# Shaping a minibinder for a GAF domain

The surface covered by the binder ran across strands and loops of a GAF domain-containing protein from a Bacteroidota bacterium, with an acidic loop beside a hydrophobic patch.

The target sequence: MRRKKRKFSVCNMETSFTEILNSNQSREEKLRLAAEKIRQLKGYSWVGIYDVGDKEITNLAWAGRSEPVIHSFPKDKGLNGRAVMKKQSVIVNDIDKDEDYLLTFTNTQSEIVAPVFDASGRQIVATIDVESEMENAFANEDVIFLEDCARQISGLWSE

The starting 64-residue minibinder: GLSPAEERFAKLQMRHQHTLEAIEVLRESSEFTERGLQALKDAKARVEAALVIVGAEVEAERAA

Folding the sequences together gives this model.
Amino acid sequence: MRRKKRKFSVCNMETSFTEILNSNQSREEKLRLAAEKIRQLKGYSWVGIYDVGDKEITNLAWAGRSEPVIHSFPKDKGLNGRAVMKKQSVIVNDIDKDEDYLLTFTNTQSEIVAPVFDASGRQIVATIDVESEMENAFANEDVIFLEDCARQISGLWSE
Amino acid sequence: GLSPAEERFAKLQMRHQHTLEAIEVLRESSEFTERGLQALKDAKARVEAALVIVGAEVEAERAA
């Protein structure tokens, strides 16, 4: 039906996190709501938001089936670590061919990670991590979308 | 290049490496959980069993 294709077109409309960010919710709850919104806007199966500390990357929020198996890990590990080290988004469409994948779920087949930069644009303060049980789940359009989400929620690290 | 069985074997070897690395990282994590460790041990056992099966397939192909 043409109305179902219009729902697909609505997903191309402006993405806004303003309501979440301006709410009276705690930072933790805002992060949880942001993860769920990202998941719902693109129909992703699982979304995580991680804090990038001095030595470790730590899960702050997730949306989807369950929490990740590993909540905190060294800053140089996993595809989150790769995104931090390279200061750019990472797509891996077959994790069984990627040496750096750090297991989040036993059935993950593809992953995309977008960094969240601080206000200066120089330092990565967080990552948005999306994982799928399907190979080849992600493309450049997902990078563009997630980098936009990252820019919108970066104020949660303004201090 | 690689036969289908050989490609599956290589993917399983990589998944095995991921599982071993995850166990090591989890044991050193400040947020270690026994549930998480058991999930990884179960995944490790499944991958090791699959490596035996697919390894036999690769050997049978090479003998033919």

On the binder's first helix, Lys11, Met14, Arg15 and His18 met the target's acidic loop around Asp96, while Val25 rested on the target's Ile70, Phe73 and Leu102. A loop and a second helix completed the interface.

All structures and effects on binding were computed rather than measured. Each design was compared with the parent sequence, the best so far, and its substitutions were carried forward only if it did better.

## 1. E31L+A39E

What E31L+A39E produced was tighter predicted binding. Glu31 had lain against the target's His71, and leucine reached Ser72 as well. Binder position 39 exchanged a glancing contact with target Thr106 for packing on Val69. Either gain could have been responsible, and both substitutions entered the parent sequence.

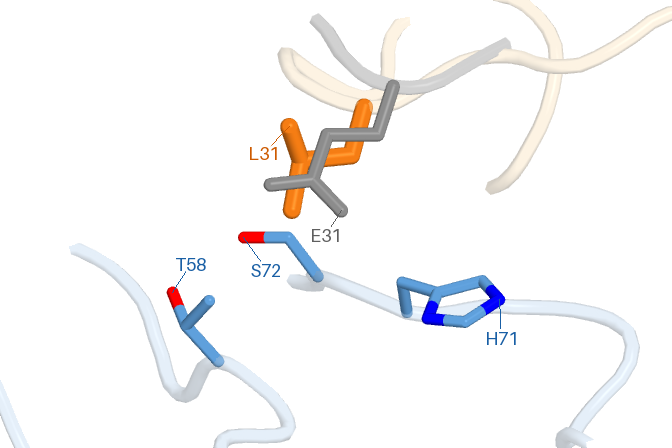
E31L near Thr58, His71 and Ser72, with the old side chain gray, the new one orange and target residues blue. These views use one predicted model apiece and draw its polar contacts as dashes; the text counts only contacts that most of the models share.

## 2. R15F

For R15F, the computed binding verdict was strongly unfavorable. Arg15 had formed a salt bridge with the target's Asp96 and hydrogen bonds to its backbone at Thr106 and Thr108. A phenyl ring can do neither, which probably explains why the binder could no longer be placed reliably.

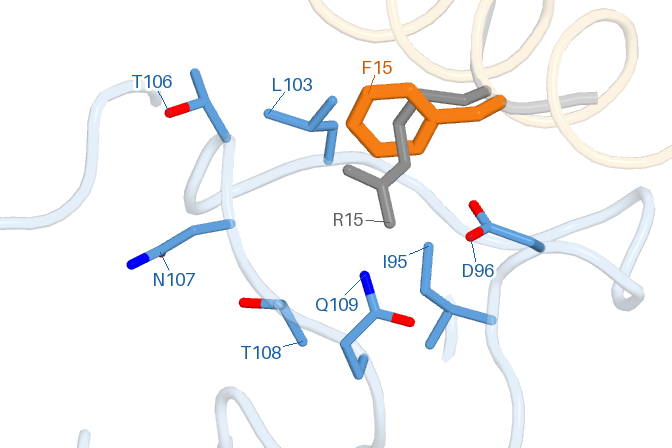
R15F, overlaid on the parent's pose, near target Asp96, Thr106 and Thr108.

## 3. Q17H+L40K+R46E

When Q17H+L40K+R46E was introduced, the modelled complex was much weaker. His17 gained a hydrogen bond to the backbone of target Glu99. Lys40 kept leucine's contact with target Val69 and bonded to the backbone of Leu103 and Thr104, but binder positions 43 and 46 lost touch with target Thr106. A charge among hydrophobic residues may have cost more than the new bonds returned, though L40K was not tested alone.

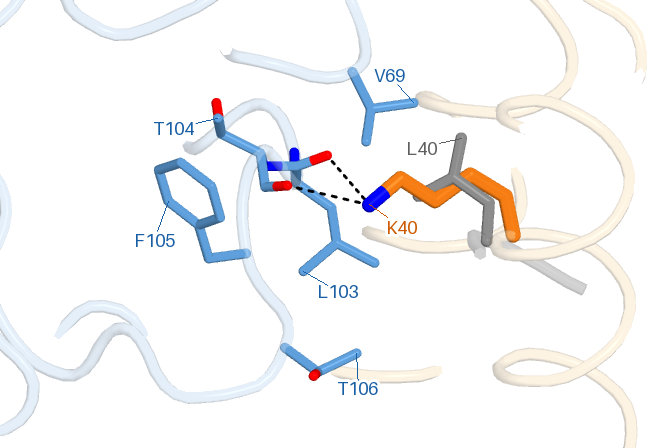
L40K near target Val69, Leu103 and Thr104.

## 4. A22D

A22D produced far weaker predicted binding, with no dependable arrangement of the complex. Ala22 had just brushed the target's Ile70, Leu102 and Leu103, so aspartate presumably forced a charge into a cramped, oily space.

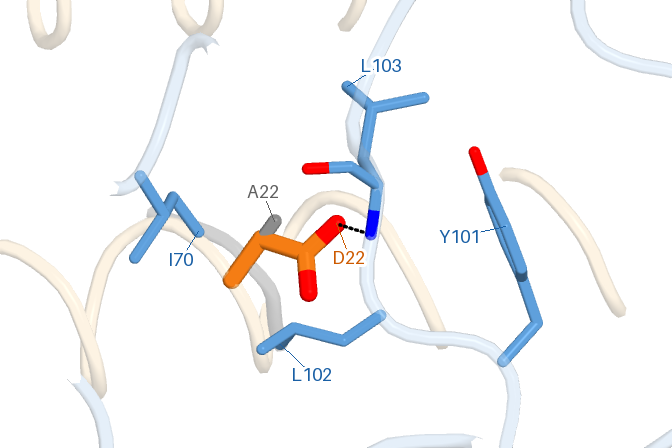
A22D near target Ile70, Leu102 and Leu103.

## 5. S30L+E39D

The computed verdict on S30L+E39D was strongly unfavorable, and the binder's placement became uncertain. Leucine could not supply Ser30's hydrogen bond to target Glu56, and the shorter Asp39 may have fallen short of target Val69. The two effects could not be separated.

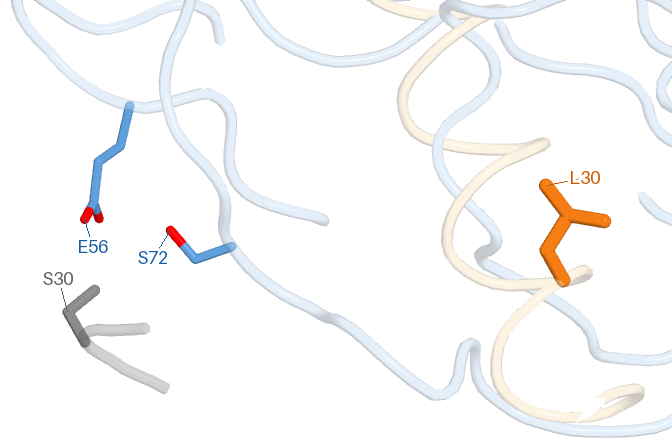
S30L, overlaid on the parent's pose, near target Glu56 and Ser72.

## 6. L26S

When L26S was introduced, the predicted complex was tighter. Leucine and serine both sat against the target's Ile70, so the contacts did not explain the gain. Ser26 joined Leu31 and Glu39 in the parent sequence.

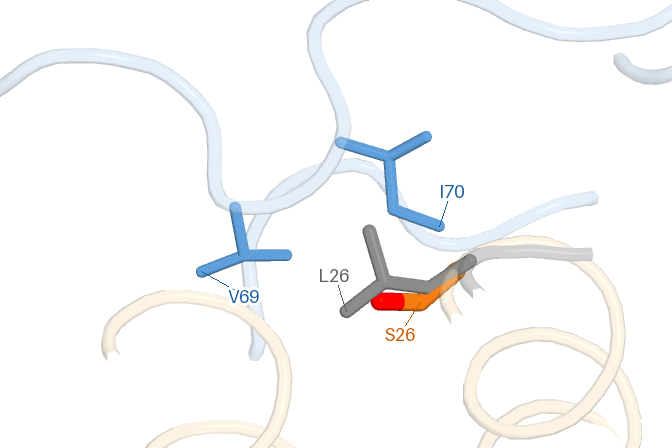
L26S beside target Val69 and Ile70.

## 7. T19M

What T19M produced was much weaker modelled binding. Methionine pressed on the target's Leu103, which threonine had only grazed, and the binder's loop gained contacts with target His71 and Glu67. However, Glu39 and Leu40 left target Val69, and Ser30 lost its hydrogen bond to target Ser72. The longer side chain may have shifted the whole binder.

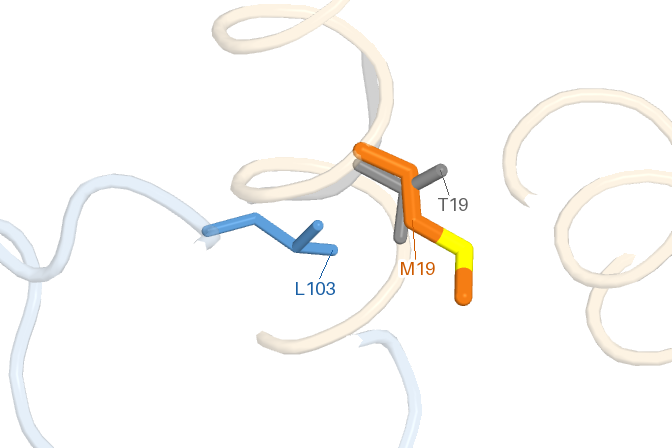
T19M beside target Leu103.

## 8. R15K+H18N+R46S

For R15K+H18N+R46S, the predicted verdict was heavily unfavorable, and no clear binding mode emerged. His18 had hydrogen-bonded to the target's backbone at Ile95, Asp98 and Tyr101, and Arg15 had bridged target Asp96, Thr106 and Thr108. Arg46 had merely skimmed target Thr106. Lysine and asparagine preserved charge and polarity, but perhaps not the geometry those bonds needed.

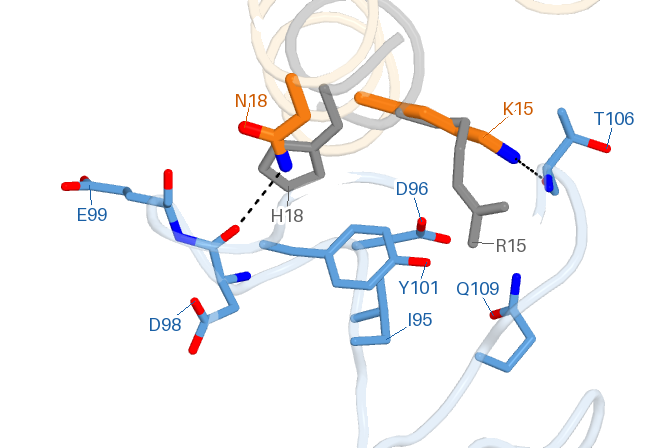
H18N+R15K near target Ile95, Asp96, Asp98, Tyr101 and Thr106.

## 9. A45E

With A45E introduced, the computed complex was essentially no different in strength. Neither alanine nor glutamate made lasting contact with the target, and the parent sequence stayed as it was.

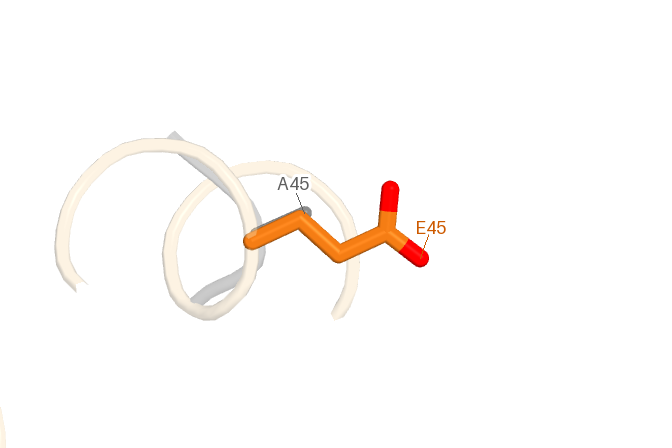
A45E, with no target residue close enough to draw.

## 10. M14L+H18R+S30T

M14L+H18R+S30T produced far weaker predicted binding and left the binder without a credible position. Met14 had rested on target Asp96 and Glu99, His18 had bonded to that loop's backbone, and Ser30 to target Glu56 and Ser72. Disturbing any of these could have accounted for the loss.

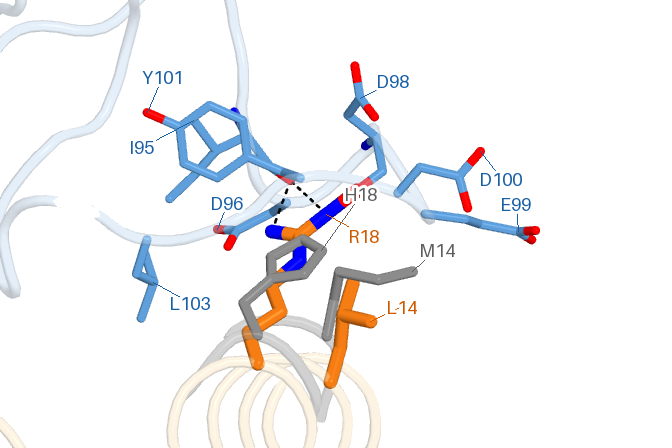
H18R+M14L near target Asp96, Asp98, Glu99 and Tyr101.

## 11. K11R+L31S

The modelled binding verdict on K11R+L31S was unfavorable. Arg11 kept lysine's salt bridges to target Asp94 and Glu135 and added one to Asp96, but approached the target's positive Lys97. Ser31 traded leucine's packing on target His71 and Ser72 for a hydrogen bond to the Ser72 backbone, while binder Ser30 lost its bond to that residue. Repulsion or lost packing may have outweighed the gains.

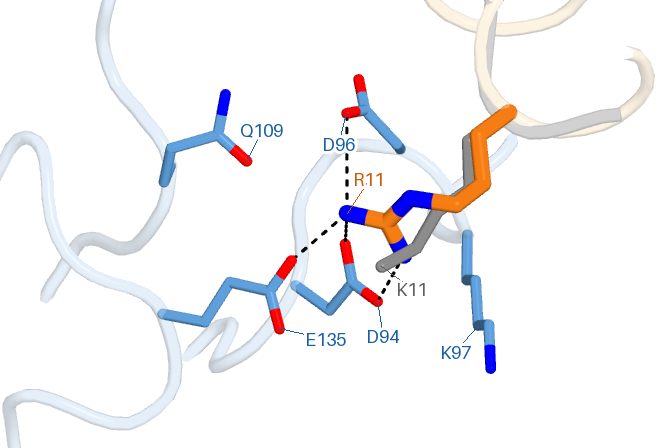
K11R near target Asp94, Asp96, Lys97 and Glu135.

## 12. A5V+G36A

When A5V+G36A was introduced, the predicted complex was weaker. Binder position 5 stayed clear of the target, while Ala36 settled onto target Val69, which glycine had hardly reached. Farther away, His18 gained packing on target Ile95 but lost backbone bonds to Ile95 and Tyr101 and contact with Glu99. Which substitution caused this was unclear.

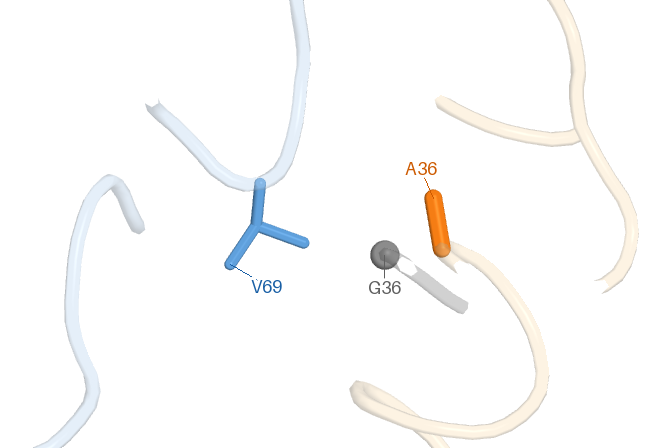
G36A beside target Val69.

## 13. A22K

What A22K produced was far weaker computed binding, with no trustworthy placement. Both charges had now fared badly beside the target's Ile70, Leu102 and Leu103, suggesting that alanine suited this space by being small and nonpolar.

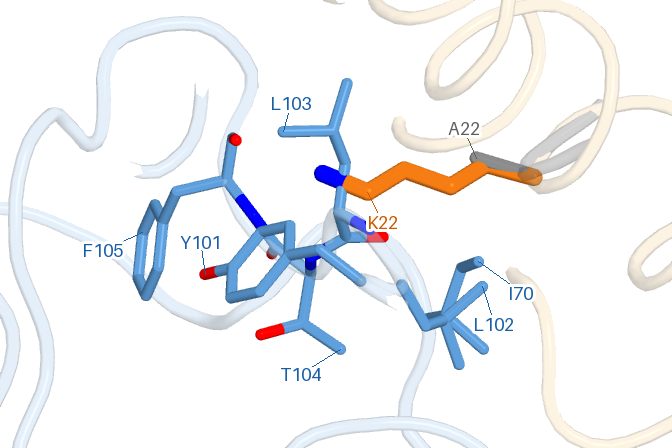
A22K, overlaid on the parent's pose, near target Ile70, Leu102 and Leu103.

## 14. H18M+T19G+E39W

For H18M+T19G+E39W, the predicted verdict was strongly unfavorable, and the complex was poorly defined. Methionine could not reproduce His18's hydrogen bonds to the target backbone. Glycine, replacing a threonine near target Leu103, may have loosened the helix, and tryptophan may have crowded target Val69, where Glu39 had rested.

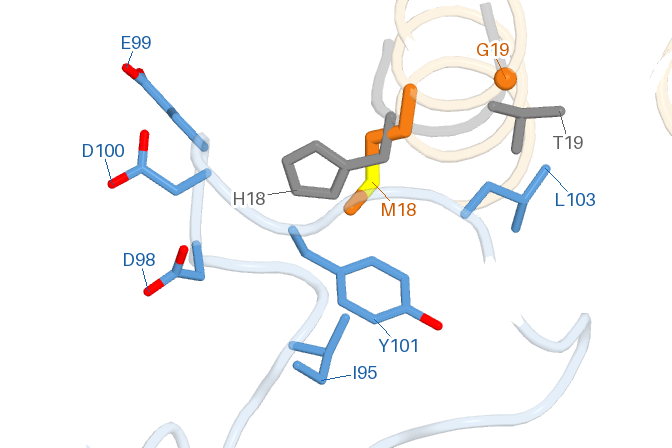
H18M+T19G near target Ile95, Asp98, Tyr101 and Leu103.

## 15. R8E+A43Y

Once R8E+A43Y was introduced, the modelled complex was weaker. Tyr43 extended alanine's contact with target Thr106 to Leu103. Yet the binder's Lys11, Arg15 and Ser26 lost links to target Asp94, Thr108 and Ile70, respectively. Binder position 8 made no consistent contact, although turning it negative might have discouraged approach to the acidic loop.

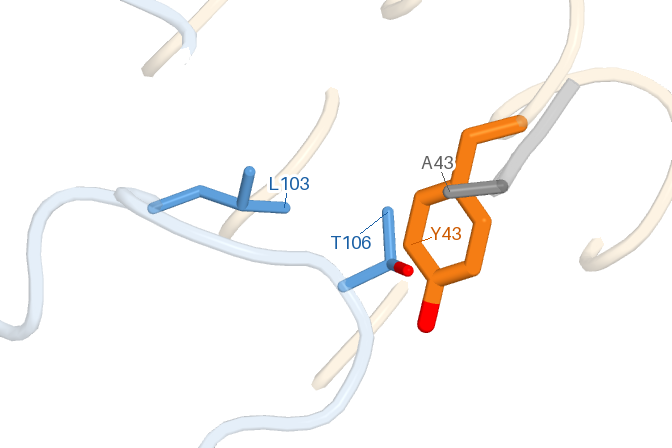
A43Y beside target Leu103 and Thr106.

## 16. A22V+V25K

A22V+V25K produced much weaker predicted binding and no convincing pose. Val25 had nestled against the target's Ile70, Phe73 and Leu102, an unlikely home for lysine's charge. Valine may also have been too bulky for the neighboring space that binder Ala22 had occupied.

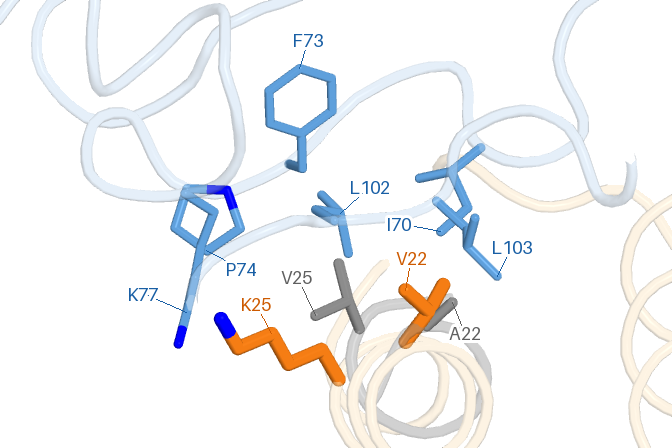
V25K+A22V, overlaid on the parent's pose, near target Ile70, Phe73 and Leu102.

## 17. T19A+G36A+A43Y

The computed binding verdict on T19A+G36A+A43Y was favorable, and all three entered the parent sequence. Ala19 withdrew from target Leu103, Tyr43 covered that leucine and Thr106, and Ala36 met target Val69. Along the acidic loop, binder Met14 gained packing, while Lys11 and His18 each gave up a polar contact.

G36A and A43Y had each appeared in a poorer design, with different companions. Perhaps those companions were at fault, or perhaps Ala19 made room for the tyrosine.

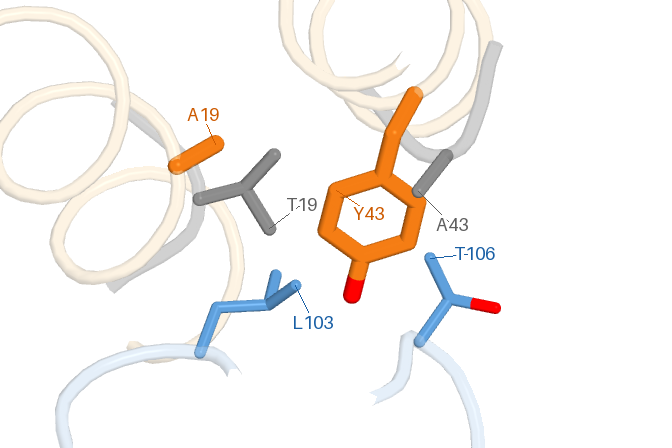
A43Y+T19A beside target Leu103 and Thr106.

## 18. A10E+A36G+Y43A

When A10E+A36G+Y43A was introduced, the predicted complex was weaker. Gly36 and Ala43 only brushed target Val69 and Thr106, and binder Glu39 also left Val69. Binder position 10 stayed out of contact, so lost packing was the likelier cause, though the added charge could not be excluded.

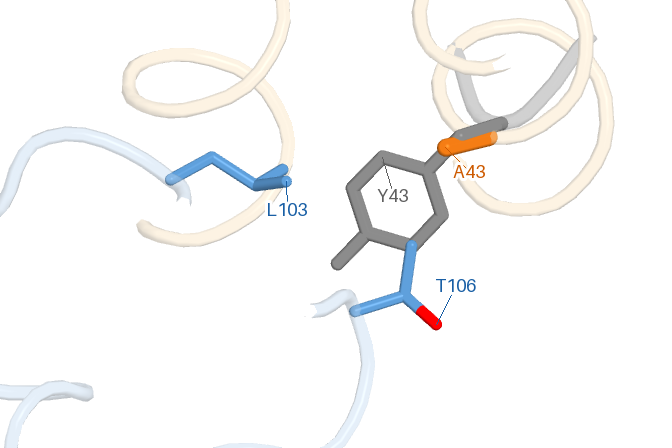
Y43A beside target Leu103 and Thr106.

## 19. K11R+M14R+Y43L

What K11R+M14R+Y43L produced was far weaker modelled binding. Arg11 gained salt bridges to target Asp94, Asp96 and Glu135 but again neared Lys97. Arg14 lacked methionine's contacts with target Lys97 and Asp98, Leu43 kept tyrosine's partners, and Glu39 slipped off target Val69. Extra positive charge apparently could not replace a close fit.

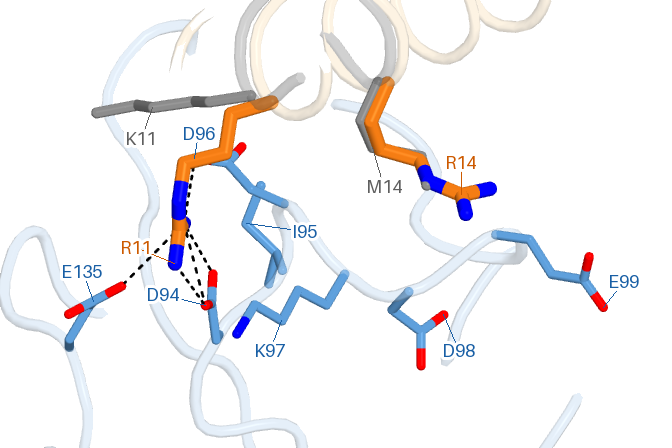
M14R+K11R near target Asp94, Asp96, Lys97, Glu99 and Glu135.

## What this target wants from a binder

Design 17 was the best overall. It carried T19A+L26S+E31L+G36A+A39E+A43Y and was predicted to bind far better than the start, with a confidently modelled interface.

Its sequence: GLSPAEERFAKLQMRHQHALEAIEVSRESSLFTERALQELKDYKARVEAALVIVGAEVEAERAA

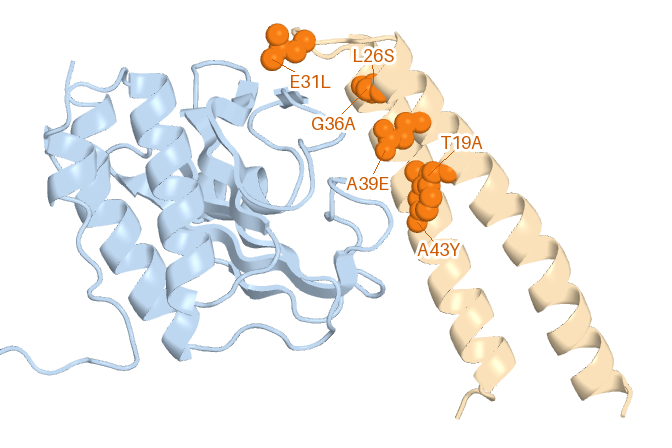
The final complex, with the target pale blue, the binder pale orange and side chains that differ from the start as orange spheres.

At the target's acidic loop, the predictions favored precise polar contacts and close packing: the binder's Arg15 for its salt bridge and backbone bonds, His18 for backbone bonding, and Met14 and Lys11 alongside. Elsewhere, binder Glu21 and Arg35 paired with target Lys77 and Glu67, though neither was varied.

At the hydrophobic patch, they favored a nonpolar Val25 on the binder, with small side chains at 19, 22 and 26. The preferred binder loop combined a hydrogen-bonding Ser30 with a hydrophobic Leu31. On the second helix, Ala36, Glu39, Leu40 and Tyr43 together covered the target's Val69, Leu103 and Thr106.

The clearest things to avoid in the binder were a charge at 22, methionine at 19 and phenylalanine at 15. Combined substitutions argued, less directly, against a charge at 25 or 40, arginine at 11 or 14, and replacing His18 or Ser30. Added contacts often failed to improve predicted binding when existing ones were lost.